Editing a minibinder against a Massilia SPOR domain-containing protein

The target is a SPOR domain-containing protein from an unclassified Massilia.

Target sequence: MPPATRRFETRLAPLDLGTRQTRLTVPFQEVTSYMVYLPSQGSKEAADRRVAQLQEQGVTSFFVVQGDSPMKWAISLGVFKSDAAAHAEVANLAKKGVQGVRILPRGPQTQRFAYRFRGIDTGIRASIVEAGRNMPAAVLHICK

Starting binder: GKKDFVIEFMPKNFKKLKKSKEGRKLFKRFQEIFSKFAEDLDNEELERQYREINRKISKYLSQ

Predicted complex (target, then binder):
Amino acid sequence: MPPATRRFETRLAPLDLGTRQTRLTVPFQEVTSYMVYLPSQGSKEAADRRVAQLQEQGVTSFFVVQGDSPMKWAISLGVFKSDAAAHAEVANLAKKGVQGVRILPRGPQTQRFAYRFRGIDTGIRASIVEAGRNMPAAVLHICK
Amino acid sequence: GKKDFVIEFMPKNFKKLKKSKEGRKLFKRFQEIFSKFAEDLDNEELERQYREINRKISKYLSQ
């Protein structure tokens, strides 16, 4: 369980909410990298033609995506740790005349936690909001 | 009166959504989708909408 989630639950424990408090698990993609790429070219022959064009445009670092997926025959132009670095590479490629470049956020599928509260009066709601303040890596957002 | 509500811990950069009309609109849509999804987590359509709105927000924050 993430530290922010544990800290929040510890702070809520004195309220003794019981079944009025429920932890939910929701899907989340943890973005750890950004791939700069050209979408699937549709065939090996089309990918080979695009690679030749890229080489003429001065692009020397690329990888043609293989395997049984919708990304087959896409052309990776680099993988970057930050969004800013990926956008800088897109700009660099545009200077070389390369058009149609996209950015794909990548990372493992994981889980985030949410909390459902039932039958909460205004005073207790304020205490819940306060319990969620000053978290090291996350900010609490209240949804209706 | 007593109320029901749902909360989620979000990345700190979601605060940037509140700095523009477009960002606030995206955040409002996120809240609408998540409120429904949190009540019906097995709903594949709501899960798709939740994943889609998160992707739109990530794209917006990355420009």

All structures and binding outcomes here are computed predictions, and none was measured.

The first step applies Asp4Ile/Phe5Met/Phe14Gln to the starting binder, which serves as the template, and predicted affinity falls sharply. Binder Asp4 forms a salt bridge with target Arg118, while Phe5 lies against target Phe117, Ile120, Ile128 and Ile142. Losing the charge or the ring could hurt, but the variant cannot be placed reliably and no single edit can be blamed.

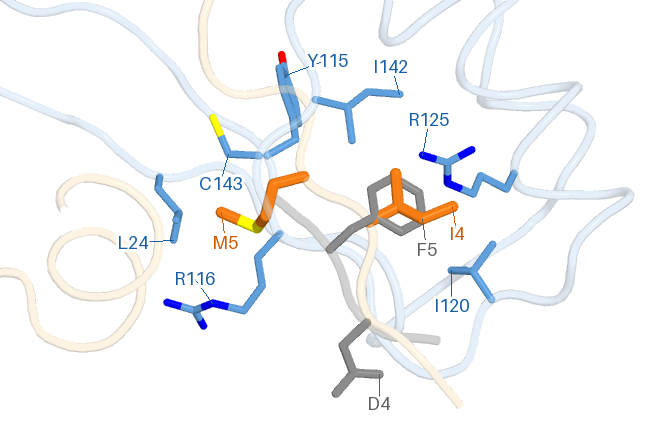
Phe5Met and Asp4Ile overlaid on the earlier pose near target Arg116, Ile120 and Ile142, with old side chains gray, new ones orange and target residues blue. In every panel, a dashed line is a polar contact in that particular model; some don't hold up in repeat predictions, and the text doesn't count them.

Pro11Val comes next and ranks far worse. The proline sits in the loop after the binder's strand, touching target Arg112. No trustworthy pose emerges with valine, perhaps because proline's rigidity shapes this turn.

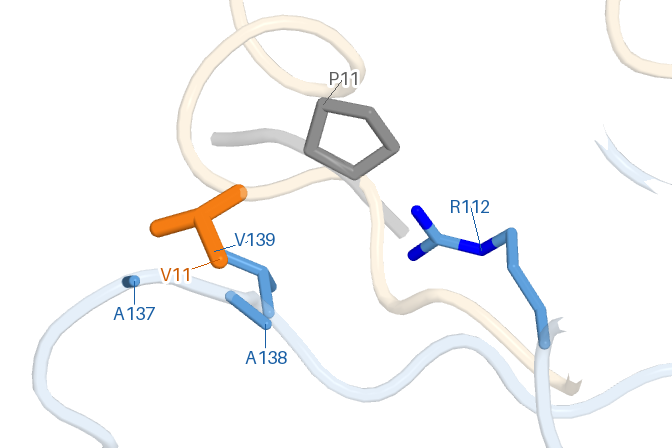
Pro11Val overlaid on the earlier pose, near target Arg112 and Val139.

With Phe5Gly/Met10Phe/Tyr50Ile, the binder is much less likely to bind, by the model. Glycine strips away the ring at position 5, and isoleucine replaces the tyrosine resting on target Pro27. Met10, whose backbone pairs with target Val139, changes too. The pose is uncertain and the effects are inseparable.

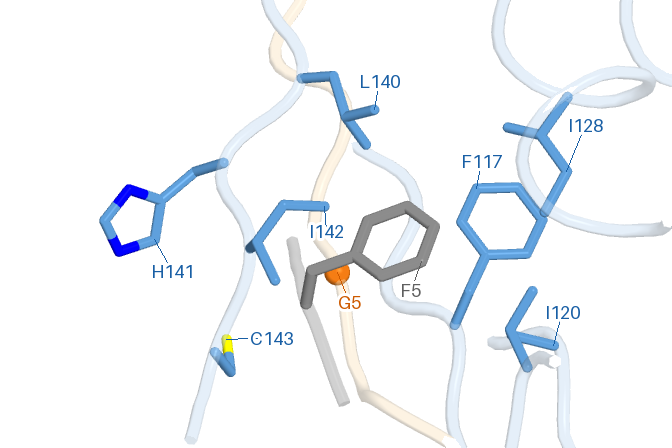
Phe5Gly beside target Phe117, Ile120 and Ile128.

Val6Thr/Tyr50Phe/Gln63Arg is predicted to diminish binding greatly. Threonine adds polarity to a strand position touching target Arg116, binder Tyr50 loses its hydroxyl, and Gln63 has no consistent partner to lose. Without a dependable pose, the cause stays open.

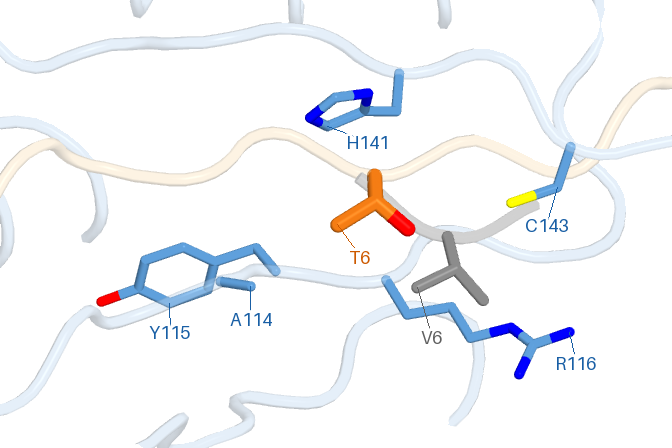
Val6Thr near target Arg116 and Cys143.

For Met10Asn, predicted binding is far weaker, and placement is again uncertain. The backbone bond to target Val139 needs no particular side chain, but asparagine favors strands less than methionine does and may unsettle the pairing.

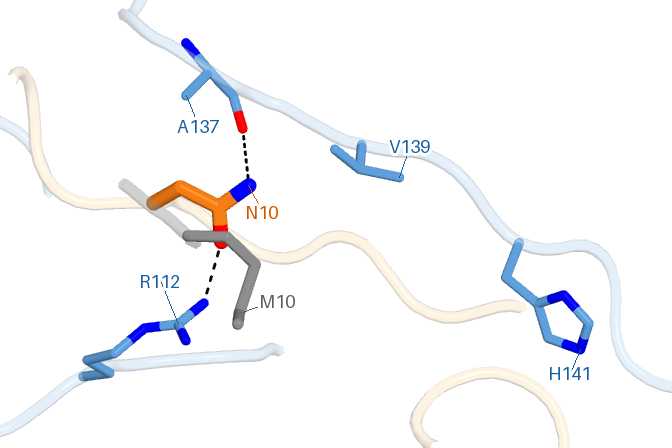
Met10Asn near target Val139 and His141.

Phe34Leu ranks worse. From the binder's second helix, phenylalanine reaches target Ala114 and Cys143, whereas leucine keeps no regular contact. The smaller side chain probably leaves this space underfilled.

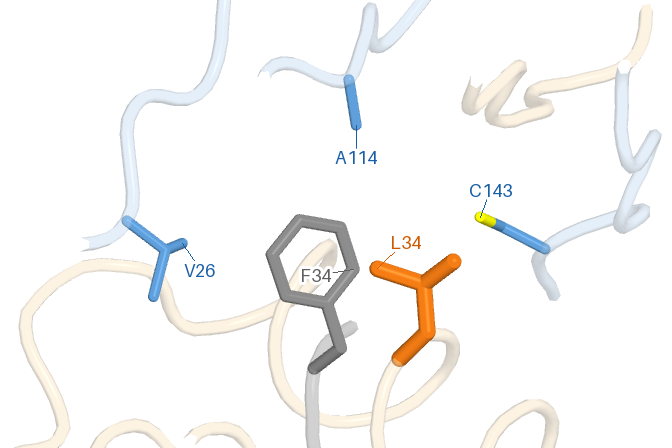
Phe34Leu with target Val26, Ala114 and Cys143.

Predicted affinity also falls with Tyr50Lys. Tyrosine, in the third helix, lies against target Pro27, and aromatic faces suit proline rings. A flexible, charged lysine is plausibly a poor substitute, though its pose is unreliable.

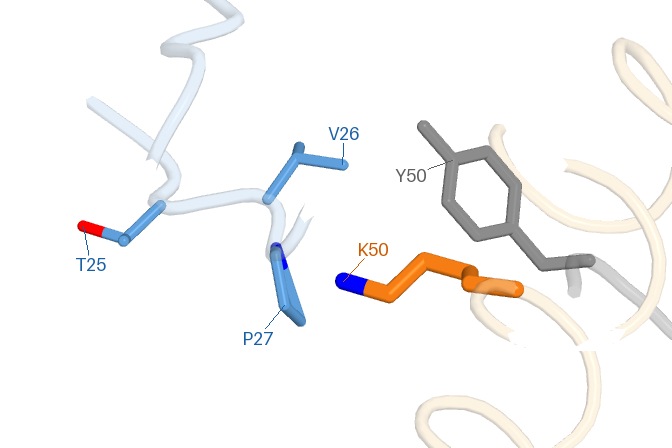
Tyr50Lys near target Val26 and Pro27.

Arg51Lys leaves predicted binding about the same. Lysine retains the contact with target Pro27 but drops the hydrogen bond to Gln109. That bond may be dispensable, or offset by new contacts farther along the binder's helix. The template is still the starting design.

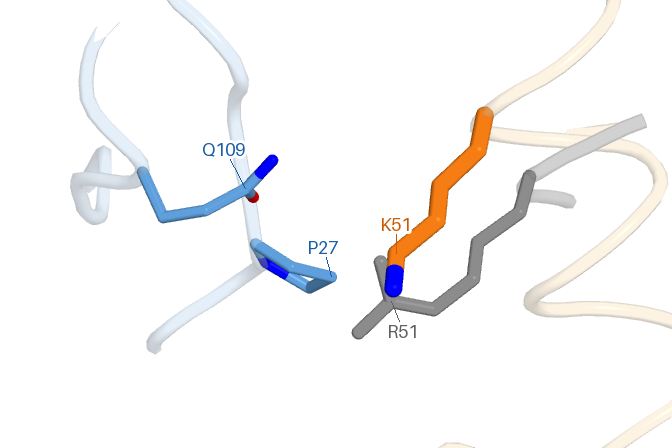
Arg51Lys with target Pro27 and Gln109.

Ser35Ile is predicted to boost binding. Serine, in the second helix, hydrogen bonds to the backbone of target Lys144; isoleucine instead leans on target His141. Binder Phe9 also gains a backbone bond to target Phe113. Nonpolar bulk seems more useful here than a small polar group, and this variant becomes the template.

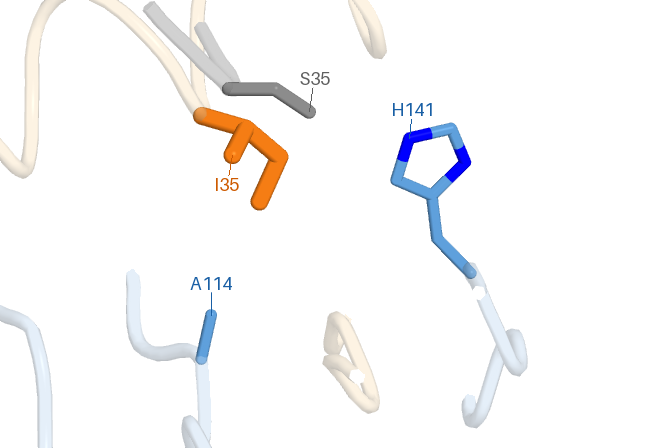
Ser35Ile near target Ala114 and His141, with the old binder overlaid on the new pose.

After Lys59Tyr, the binder is less likely to bind, by the model. Lysine lies against target Asp83, while tyrosine only grazes target His87. Removing a positive charge beside an acid may explain the decline.

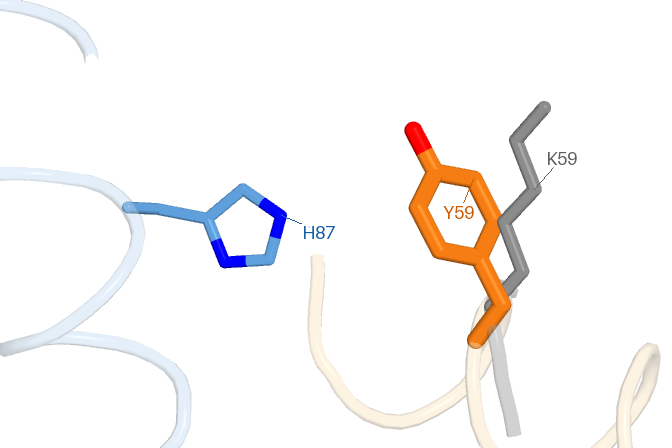
Lys59Tyr near target His87, with the old binder overlaid on the new pose.

Met10Arg/Phe37Asn/Glu39Arg ranks far worse, with no credible pose. In the template, Met10 touches target Val139, Phe37 covers target Val26, and Glu39 forms a salt bridge with target Arg116. The edits make nonpolar contacts polar and put like charges together, any of which could contribute.

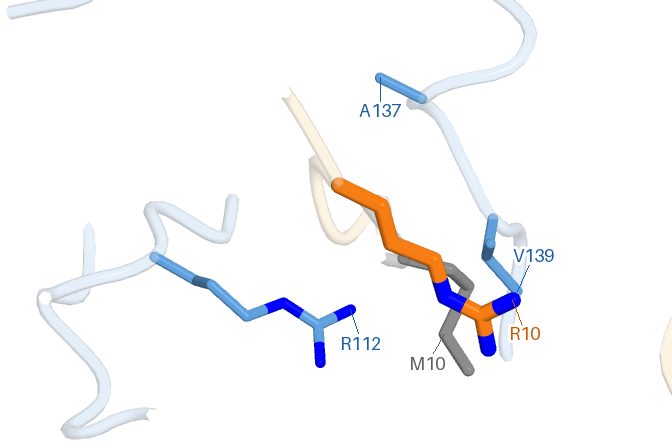
Met10Arg near target Arg112 and Val139.

Predicted binding is weaker with Phe34Tyr. The ring still meets target Val26, Arg112 and Ala114, and tyrosine adds hydrogen bonds to the backbone of Arg112 and Phe113. These contacts do not explain the loss, though burying a hydroxyl may cost more than its bonds repay.

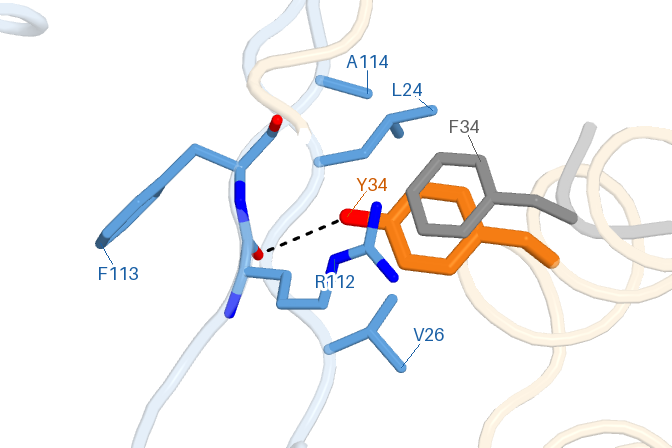
Phe34Tyr among target Val26, Arg112, Phe113 and Ala114.

Phe5Asp makes predicted affinity fall steeply. The variant has no reliable pose, but the original ring nestles among target Phe117, Ile120, Ile128, Leu140 and Ile142. A short, charged side chain would fill this greasy pocket poorly and be costly to remove from water.

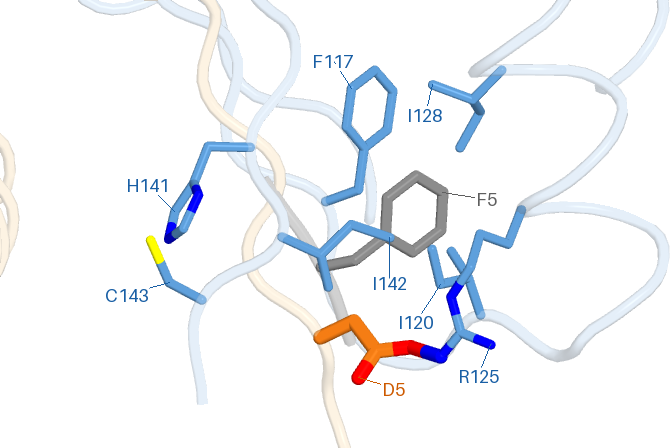
Phe5Asp near target Phe117, Ile128 and Ile142.

With Val6Tyr, predicted affinity rises. Both residues touch target Arg116 and Cys143, but tyrosine also reaches Leu24, and the backbone bond moves from target His141 to Cys143. The broader ring apparently covers more surface, outweighing the backbone bonds lost at binder Lys3. Tyr6 joins Ile35 in the template.

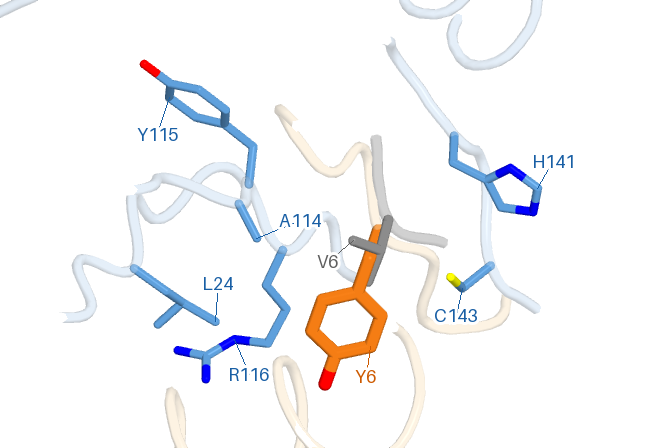
Val6Tyr with target Leu24, Arg116 and Cys143.

Asp4His/Phe30His/Phe34Tyr ranks about level with the template and is not kept. His4 stays against target Arg118 without the salt bridge, and Tyr34 no longer reaches target Phe113 or Ala114. Meanwhile, His30 gains a hydrogen bond to target Arg112, and binder Glu8 a salt bridge to it. Gains and losses may cancel.

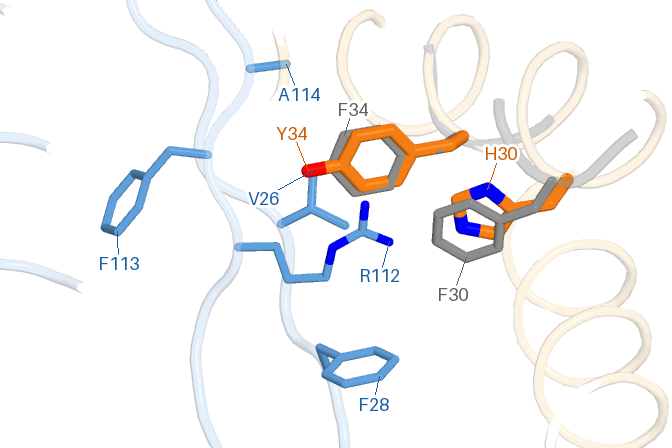
Phe34Tyr and Phe30His near target Val26, Arg112 and Ala114.

Phe27Leu/Phe30Tyr/Glu44Lys yields stronger predicted binding. Binder position 27 only brushes target His141 before and after, and position 44 stays clear of the target. Tyr30 makes a hydrogen bond to target Arg112 that phenylalanine cannot, and binder Glu8 gains a salt bridge to the same arginine. This polar cluster is a plausible cause, although no edit is isolated. All three enter the template.

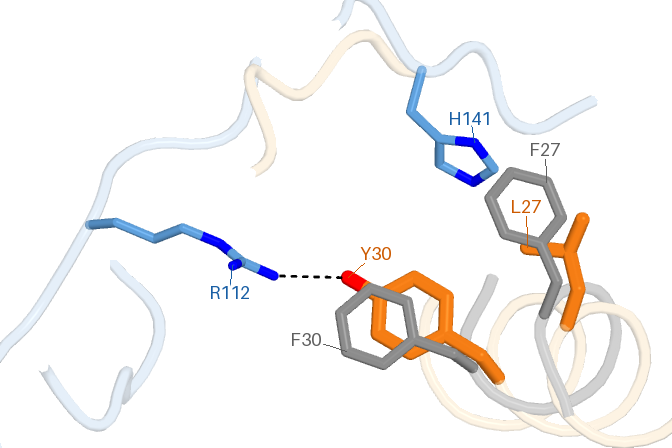
Phe30Tyr and Phe27Leu near target Arg112 and His141, with the old binder overlaid on the new pose.

Glu8Leu/Phe34Tyr/Leu61Met is predicted to diminish binding. Leu8 keeps its backbone bond to target His141 but cannot form the Arg112 salt bridge. Tyr34 again bonds to the target's backbone, as it did when it ranked worse alone, and Met61 gives up a faint contact with target Asp83. The cost cannot be assigned to one edit.

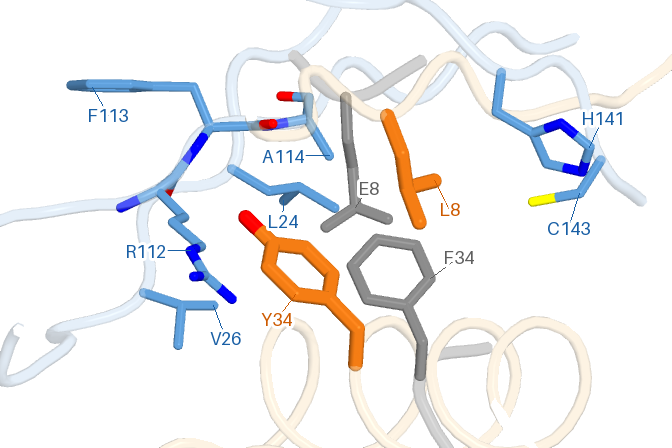
Glu8Leu and Phe34Tyr near target Arg112, Ala114 and His141.

Predicted affinity holds steady with Lys2Arg. Lysine touches target Gly119, and arginine extends to Ile120 and Asp121 as well. Added contact at the binder's tip seems to count for little, so the template stands.

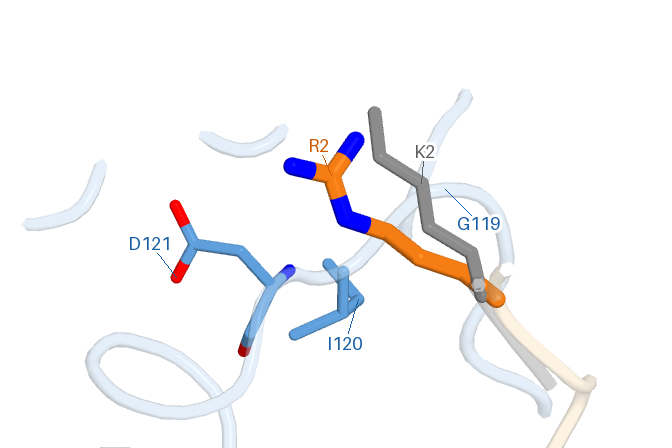
Lys2Arg beside target Gly119, Ile120 and Asp121.

Tyr6His/Ile7Val/Tyr50Asn leaves the binder less likely to bind, by the model. His6 loses the side-chain contacts with target Leu24 and Cys143, while Val7 still fits against target Phe8, Phe117 and Leu140. Asn50 only skims target Val26 and Pro27 and lacks tyrosine's hydrogen bond to Arg112. Losing the tyrosines is a likely cause, though untested apart from Ile7Val.

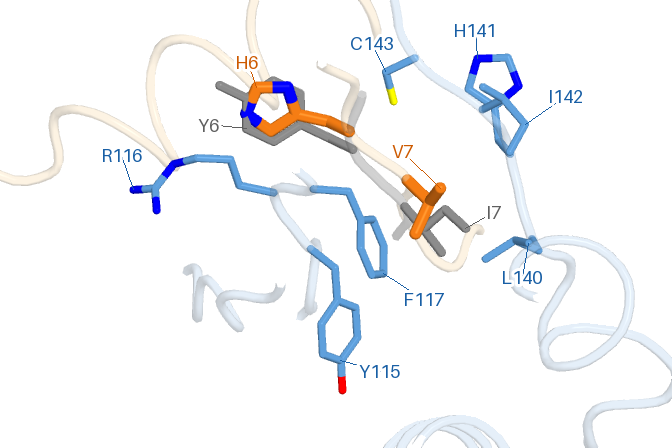
Ile7Val and Tyr6His near target Arg116, Phe117 and Leu140.

The best design overall carries Val6Tyr/Phe27Leu/Phe30Tyr/Ser35Ile/Glu44Lys. It ranks far better than the start, and its predicted interface is confident.

Final binder: GKKDFYIEFMPKNFKKLKKSKEGRKLLKRYQEIFIKFAEDLDNKELERQYREINRKISKYLSQ

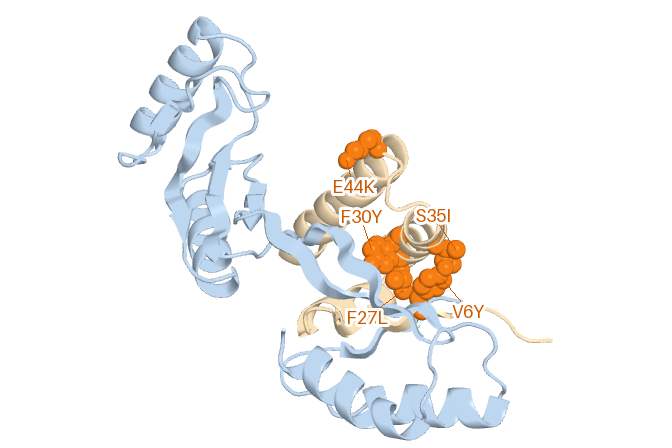
The final complex, with the target pale blue, the binder pale orange and side chains differing from the start as orange spheres.

The predictions favor a binder strand that pairs with the target's backbone at Tyr115 and Phe117 on one side and Val139, His141 and Cys143 on the other. Binder Phe5, Ile7 and Phe9 supply nonpolar side chains for the surface around target Phe8, Phe117 and Leu140. Tyrosine at binder position 6 extends the cover to target Leu24, and Met10 and Pro11 are best retained.

On the binder's helices, the model prefers phenylalanine at 34, nonpolar bulk at 35, an aromatic ring at 50 against target Pro27, and lysine over tyrosine at 59. The target's Arg112, Arg116 and Arg118 appear to suit acidic or hydrogen-bonding partners, here binder Asp4, Glu8, Tyr30 and Glu39, though their individual worth is untested. The predictions argue against aspartate at binder position 5, asparagine at 10, valine at 11, leucine or tyrosine at 34, and lysine at 50.